# Reshaping a minibinder against a Pseudomonas TetR-like protein

The target, a Pseudomonas TetR-like C-terminal domain-containing protein (possibly one domain of it): MPSTKVTEVGGDRRVLLDVSAWLFSATERHAALTTSFFSGPGQSVILAHLENILIIQVREHYRKQGLYQVEHKRGEAAVRCFVGALIGLWLWWVRHDYPNSAQEMTETFDSLMNNGTWPPANNARQ

The starting minibinder, 76 residues long: LRERLRRLQRRYRRLRRRRPPDELSPVIERLIEVLERLVDERASSGSSDAGAISEASVEFLFAIVEDMIDAEEAAA

Backbone model:
Amino acid sequence: MPSTKVTEVGGDRRVLLDVSAWLFSATERHAALTTSFFSGPGQSVILAHLENILIIQVREHYRKQGLYQVEHKRGEAAVRCFVGALIGLWLWWVRHDYPNSAQEMTETFDSLMNNGTWPPANNARQ
Amino acid sequence: LRERLRRLQRRYRRLRRRRPPDELSPVIERLIEVLERLVDERASSGSSDAGAISEASVEFLFAIVEDMIDAEEAAA
């Protein structure tokens, strides 16, 4: 009975995991530049652009999986919770001077998203 | 910065001609659009436009997008 939850929420999660894995690995590869960016002016503008881009991509993915078909507000909340969790974890990691590897961060995020989405009847965000 | 942006855009178009778009292609394309606006804004405002756009911010986005394209090219 392994894969029921995949057919209802997050469908092909691999696309979303690829984005998160890329974000963490690219940040680690460019750690000095990322730290400089967060020390400089205008970071909130850039973060807003990044957040918006991620929201658009995740929204399109969720729309294709049927999440938006009935309740736009619930679909929007799910998208924003996913992106918010990713950005929040990423910001914490950068601001605490990279206490974990990019791989550990990717695995942590993946685990949190999977363990918070039990099969079809449970889309808890706790 | 405009020359780096043009090279990045050409590199990405070359990639798309060799490979069909995948799920990450829209992310790359939207990031390039943000870069286009930021490069234009810095060119028209000068480098001292306080608080809105820093040089580090533009460099960060370039590095991130170049890294995405590197990864797409390696996967091919």

The site is mostly helical. Binder helix 2 lies along the target's I46, H49, I53, I56 and Q57. Helix 3 covers a largely hydrophobic surface formed by the target's W22, A26, L33, T34, F37 and W90, with the polar R29 and H30 alongside.

None of these binders has been made or assayed; all structures and effects on binding are predictions. Each candidate applies one or more swaps to the current lead, the best design so far, and those swaps are carried forward only if it takes over.

## L to V at position 24, R to E at position 37

Predicted affinity is lower than for the starting design. In binder helix 2, L24 grazes the target's V15, D18 and V19, a contact the shorter valine does not keep. Position 37 brushes target H49 with either charge. Binder E23 also loses its backbone hydrogen bond to target Q57, so the cost may be indirect.

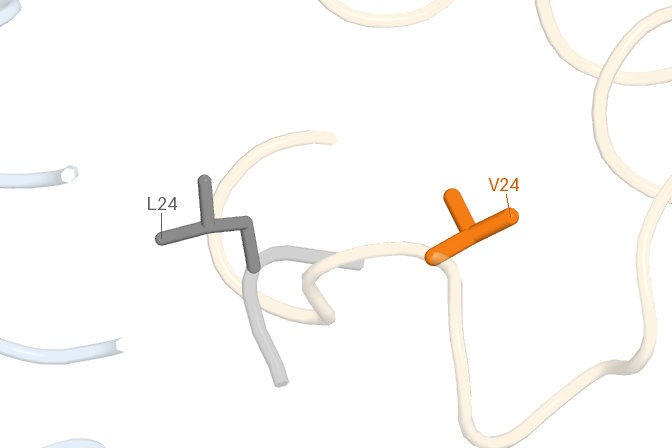
L to V at position 24, with the old binder laid onto the new pose: old side chain gray, new orange, and no target residue (blue in other close-ups) near enough to draw. Dashes in these pictures mark polar contacts in a single prediction; a bond that most other predictions lack is treated as absent in the text.

## L to D at position 31, L to V at position 38, E to L at position 59, F to Y at position 60

This candidate scores far below the lead, and the complex cannot be modelled reliably. In the lead, binder L31 rests on target I53, L38 on I46, E59 on L33, and F60 on T34, F37 and W90. Burying aspartate against isoleucine is a plausible penalty, but any of the swaps could contribute.

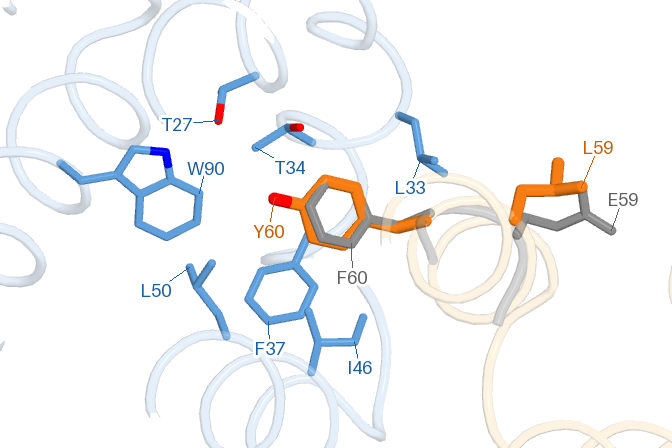
F to Y at position 60 and E to L at position 59, near target L33, T34, F37 and W90.

## L to F at position 31, R to A at position 37

Predicted binding is weaker. Binder F31 keeps leucine's contact with target I53 and also reaches L50, while A37 gives up arginine's light touch on target H49. The rigid ring may fit less comfortably, or the arginine may be missed; this pair cannot distinguish the two.

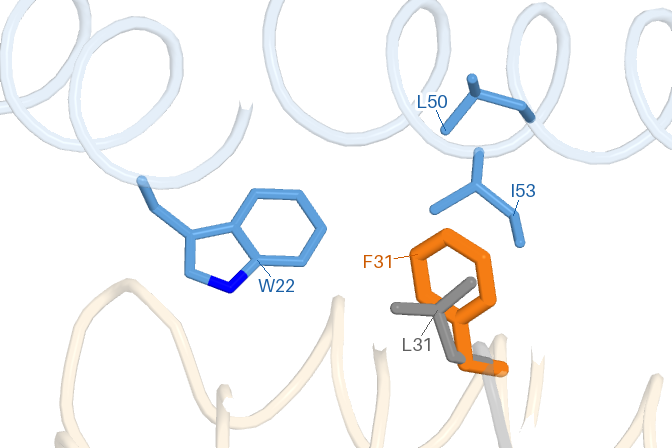
L to F at position 31, with target W22, L50 and I53.

## Y to A at position 12, A to E at position 71

Predicted affinity increases, and this candidate becomes the current lead. Position 12, in binder helix 1, makes no lasting target contact with either residue. In helix 3, E71 brings a negative charge to the fringe of target R29, which may help. Binder F60 also gains contact with target I46, while D67 loses its hydrogen bond to target H30. Neither swap can be credited alone.

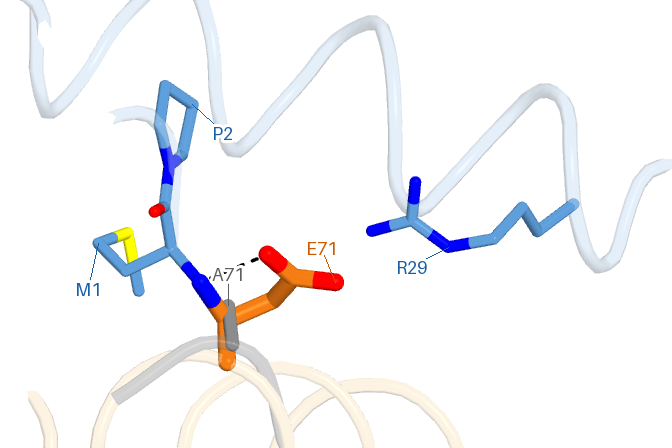
A to E at position 71, with target M1, P2 and R29.

## E to D at position 23, R to I at position 37

Predicted affinity decreases sharply. In the binder loop before helix 2, E23 has a backbone hydrogen bond with target Q57, whereas D23 lies against target V15. I37 loses the glancing contact with target H49, and binder V27 leaves target I53. These modest shifts do not fully explain so large a drop.

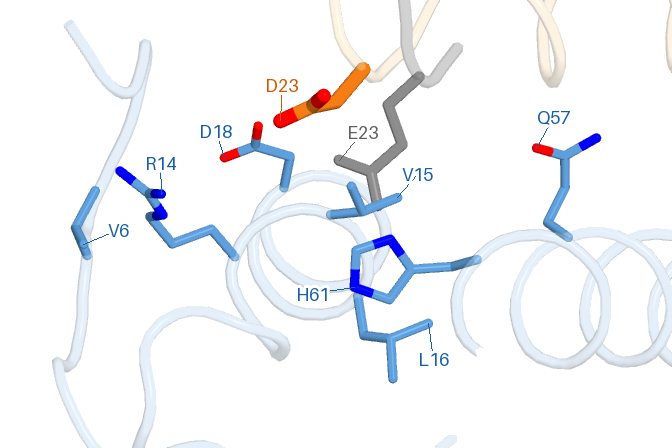
E to D at position 23, near target R14, V15, D18 and Q57.

## V to A at position 27, E to Q at position 72

The pair scores below the current lead. V27, in binder helix 2, touches both I53 and Q57 of the target, but alanine reaches only Q57. Binder L31 also loses target W22. Position 72 has no persistent contact either way, so reduced hydrophobic packing around position 27 is the likelier cause.

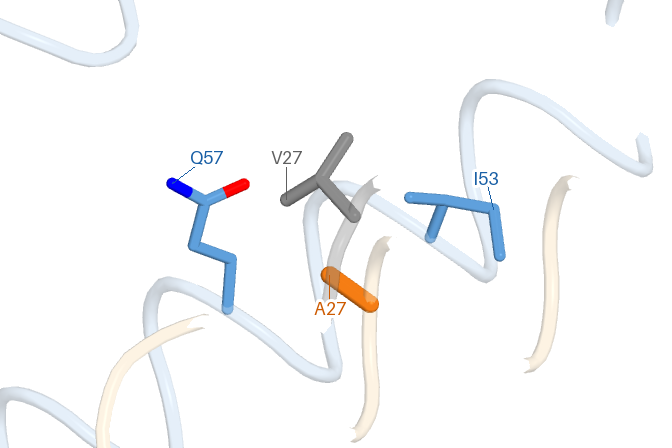
V to A at position 27, with target I53 and Q57.

## D to E at position 67

Predicted binding is much weaker. D67, in binder helix 3, sits against target A26 and forms a salt bridge with R29. Glutamate keeps both, extends to W22 and hydrogen-bonds to H30. Meanwhile, binder L31 loses target W22 and F60 loses target I46. The extra methylene may disturb how the helices seat, trading hydrophobic packing elsewhere for local contacts.

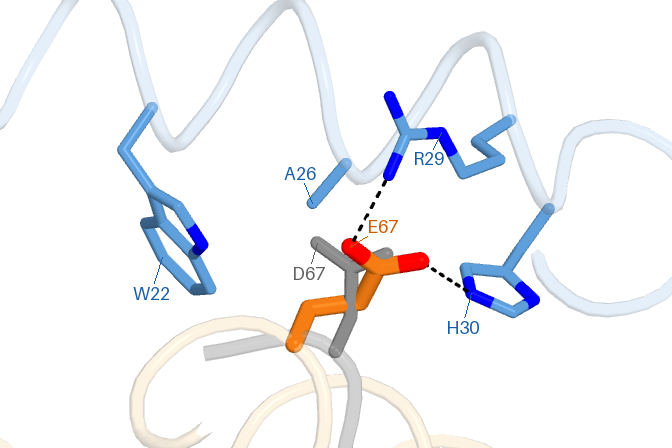
D to E at position 67, with target W22, A26, R29 and H30.

## E to S at position 23, R to W at position 30, A to N at position 52, E to F at position 72

Predicted affinity is far lower, and no dependable binding arrangement emerges. In the lead, binder E23 has its backbone bond to target Q57, R30 lies across target I53 and I56, A52 skims target G42, and E72 has no regular partner. A bulky indole may not fit where flexible arginine does, although the swaps cannot be separated.

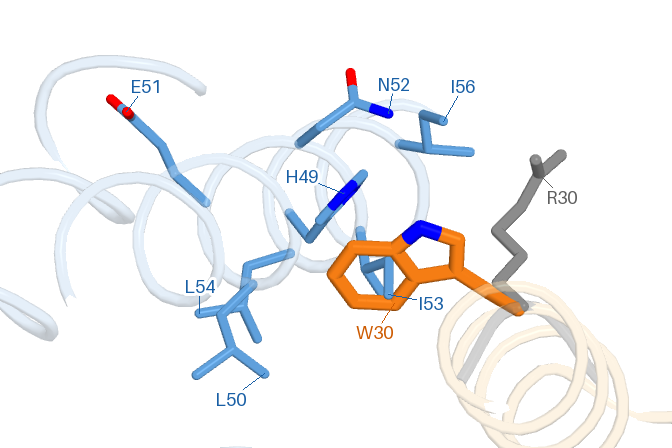
R to W at position 30, laid onto the earlier design's pose, near target H49, I53 and I56.

## I to M at position 64

Predicted binding is stronger, making this the new lead. I64, in binder helix 3, touches only W22 of the target. Methionine extends the packing to L23, A26 and T27 and adds a backbone hydrogen bond with W22. Its long, unbranched side chain probably follows this surface better than β-branched isoleucine can. Binder D67 regains its bond to target H30, though L61 leaves target I46.

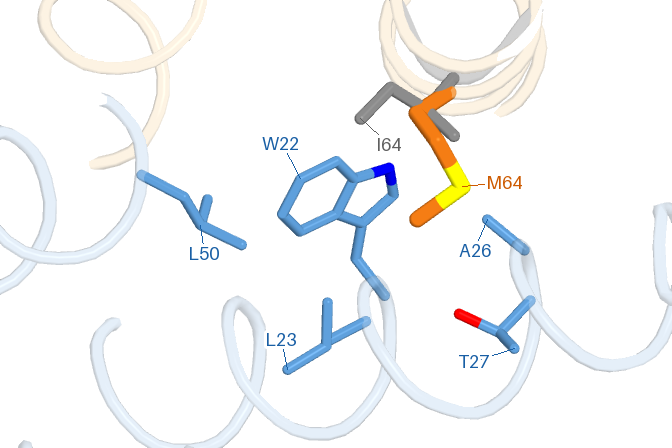
I to M at position 64, with target W22, L23, A26, T27 and L50.

## A to Y at position 63

This candidate scores far below the current lead and has no trustworthy modelled pose. Binder A63, in helix 3, sits directly against target H30. A methyl group lets the two surfaces approach closely, and a tyrosine ring probably has no room there.

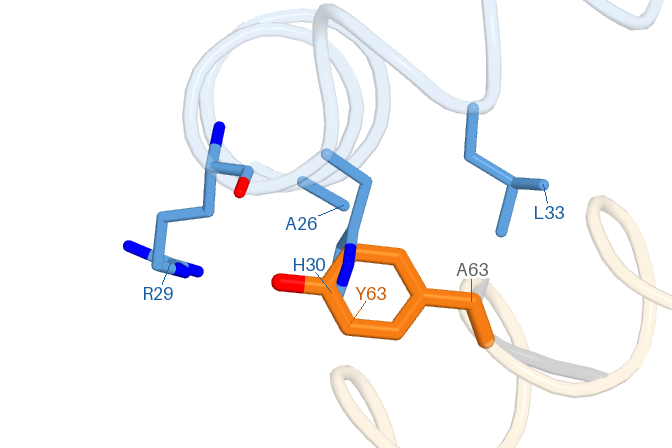
A to Y at position 63, laid onto the earlier design's pose, with target A26, R29, H30 and L33.

## V to L at position 34, I to V at position 53, S to Q at position 57, F to W at position 60

Predicted affinity is higher, and the new lead carries all four swaps. Binder L34 stays on target H49, while V53, in a binder loop, settles against target V45 and I46.

In helix 3, S57 of the old lead lies against target F37 and I46. Its replacement, binder Q57, hydrogen-bonds to the backbone of target F37, G40 and G42; glutamine has the reach and the amide to engage an exposed loop. W60 keeps phenylalanine's contacts with target T34, F37 and W90, exchanges I46 for L33, and hydrogen-bonds to T34, which phenylalanine's ring cannot do. These bonds plausibly help, but the gain belongs to the set.

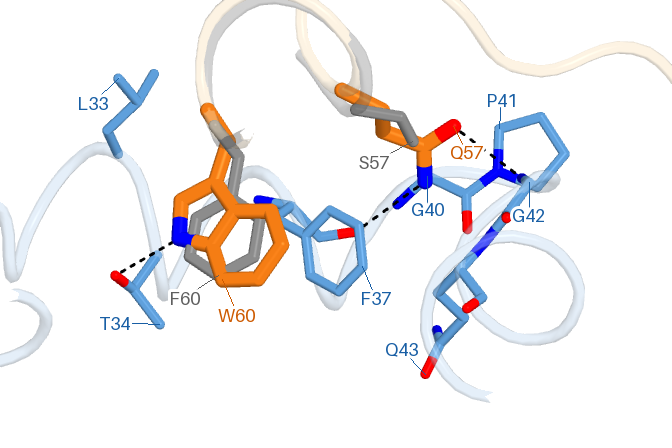
F to W at position 60 and S to Q at position 57, near target L33, T34, F37, G40 and G42.

## Q to E at position 9, V to L at position 27

The pair scores above the current lead and replaces it. Position 9, in binder helix 1, has no sustained contact before or after. L27 keeps valine's packing on target Q57 and adds a backbone hydrogen bond with it. Binder L34 gains target I53 and W60 gains target L50, while L24 loosens from target D18 and V19. Together with the alanine candidate, this suggests that a larger aliphatic residue suits position 27, though neither swap was tried alone.

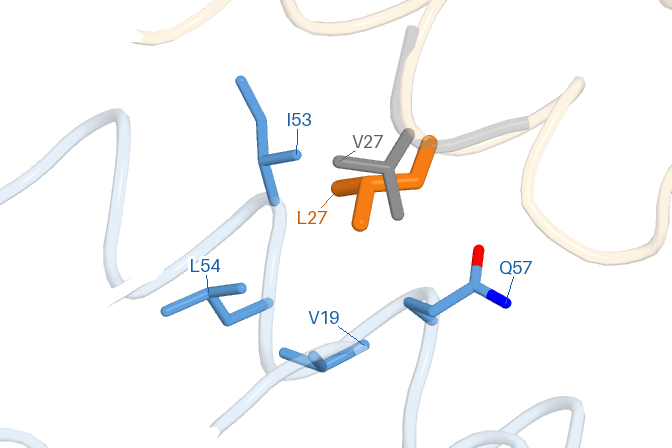
V to L at position 27, with target V19, I53, L54 and Q57.

## S to E at position 54, M to S at position 64

Predicted affinity decreases steeply. Binder loop position 54 only skims target G40 and P41 with either residue. S64, however, scarcely reaches target W22 and gives up methionine's backbone hydrogen bond and its packing on A26 and T27. A small polar residue probably leaves this patch unfilled, consistent with methionine's advantage over isoleucine.

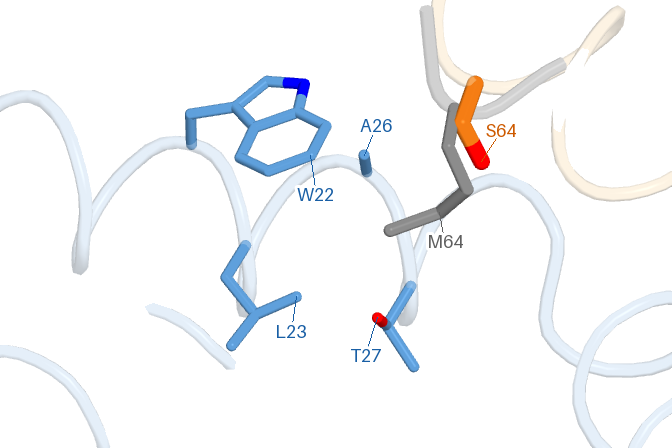
M to S at position 64, with target W22, L23, A26 and T27.

## E to D at position 71

Predicted affinity is essentially unchanged, so the lead keeps E71. That glutamate has no stable contact in the current lead, whereas D71 forms a salt bridge with target R29. Binder W60 also loses target L50. Salt bridges at an interface edge compete with water, which may be why this one brings no net gain.

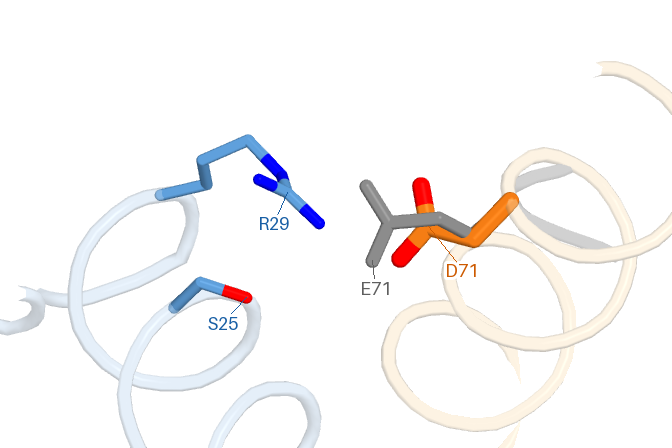
E to D at position 71, with target S25 and R29.

## E to D at position 23, L to F at position 38

Predicted binding is weaker than the lead's. Binder E23 now forms a salt bridge with target R14; the shorter aspartate loses it, though it gains a backbone bond to target Q57. F38 spreads beyond target I46 onto V45 and H49, but binder Q57 loses I46 and W60 loses target L50. Either the missing bridge or crowding by the ring could be responsible.

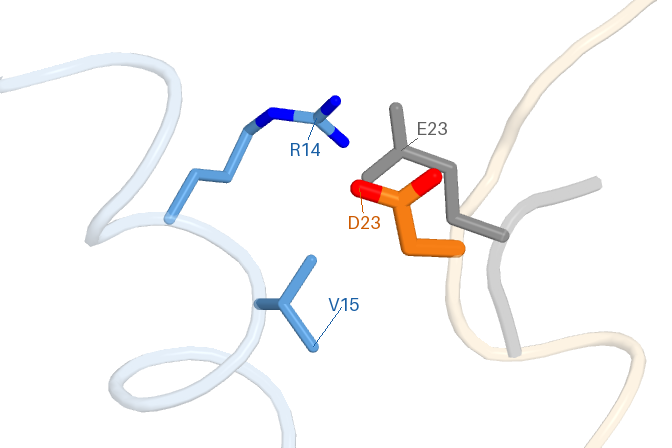
E to D at position 23, with target R14 and V15.

## L to P at position 31

Predicted affinity is much lower. Binder L31 spans target W22 and I53, while proline retains only I53. Proline also lacks the amide hydrogen needed within a helix, so it probably distorts helix 2. Neighboring contacts shift accordingly: binder L27 loses its backbone bond to target Q57, and L34 leaves target I53.

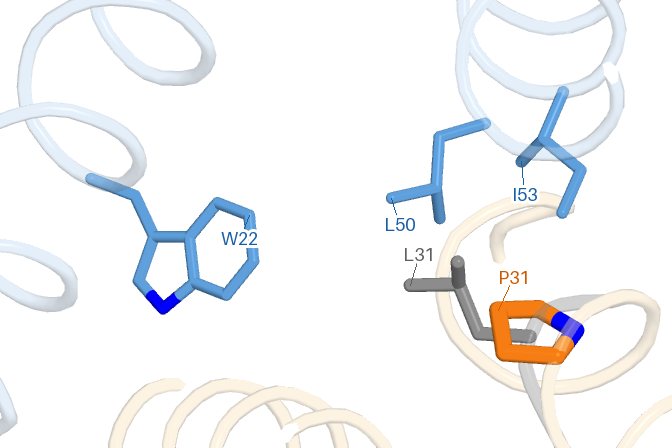
L to P at position 31, with target W22, L50 and I53.

## L to I at position 24

This candidate scores about level with the current lead, which keeps L24. Both isomers only brush target V15, V19 and Q57. Binder L27 loses its backbone bond to target Q57 while E23 gains a hydrogen bond to target H61. Such a peripheral position seems to accept either shape.

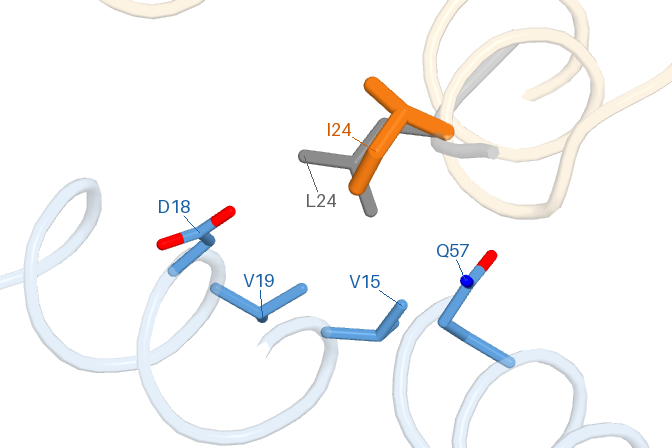
L to I at position 24, with target V15, D18, V19 and Q57.

## W to V at position 60

Predicted binding is far weaker. Binder W60 packs against target L33, T34, F37, L50 and W90 and hydrogen-bonds to T34. Valine keeps only the packing on L33 and T34, and probably leaves a cavity beside the target's aromatic rings. Made alone, this swap shows how heavily the modelled interface depends on the tryptophan.

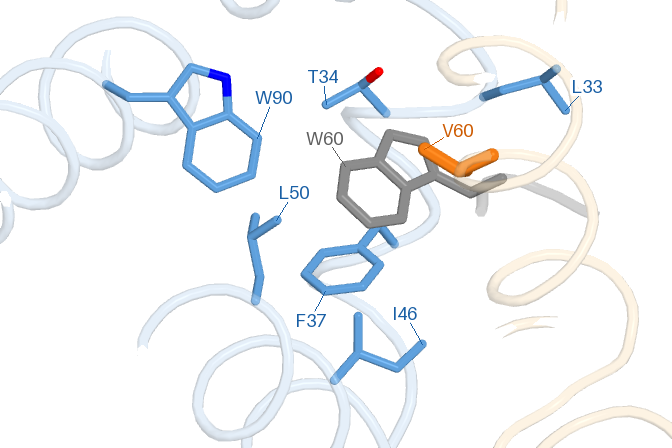
W to V at position 60, with target L33, T34, F37, I46, L50 and W90.

## The final design and what the target wants

The best design is the lead established by Q to E at position 9 and V to L at position 27: LRERLRRLERRARRLRRRRPPDELSPLIERLIELLERLVDERASSGSSDAGAVSEAQVEWLFAMVEDMIDEEEAAA

Relative to the start, it carries E9, A12, L27, L34, V53, Q57, W60, M64 and E71. It scores far above the starting design, and its interface is predicted with confidence.

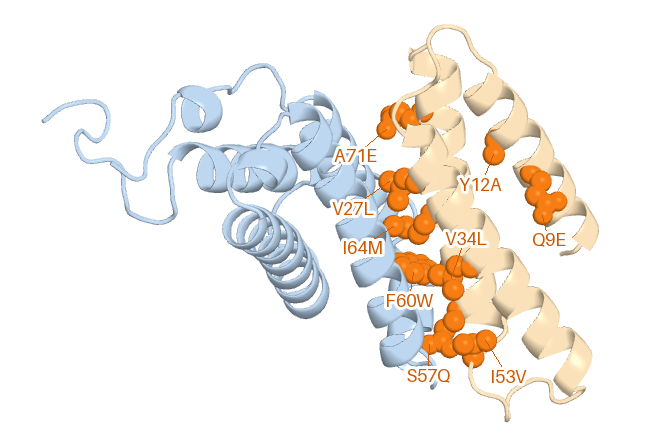
The final complex, with the target pale blue, the binder pale orange and side chains that differ from the start as orange spheres.

The predictions favor a well-filled hydrophobic core along binder helix 3: tryptophan at position 60 against target F37 and W90, and methionine at 64 across target W22, A26 and T27. Beside these, they favor a small alanine at 63 against target H30 and the short aspartate at 67 paired with target R29. Glutamine at 57 suits the backbone around target G40, though that evidence comes from a combined swap.

On helix 2, the favored pattern is leucine at 27, 31, 34 and 38, lining target Q57, I53, H49 and I46, with binder R30 across target I53 and I56, and E23 near target R14. Positions 24 and 71 tolerate the conservative swaps tried alone.

The predictions argue against small residues at 60 or 64, bulk at 63, a longer acid at 67 and proline at 31. Extra contacts at one position are no guarantee of stronger predicted binding, especially when packing elsewhere is lost.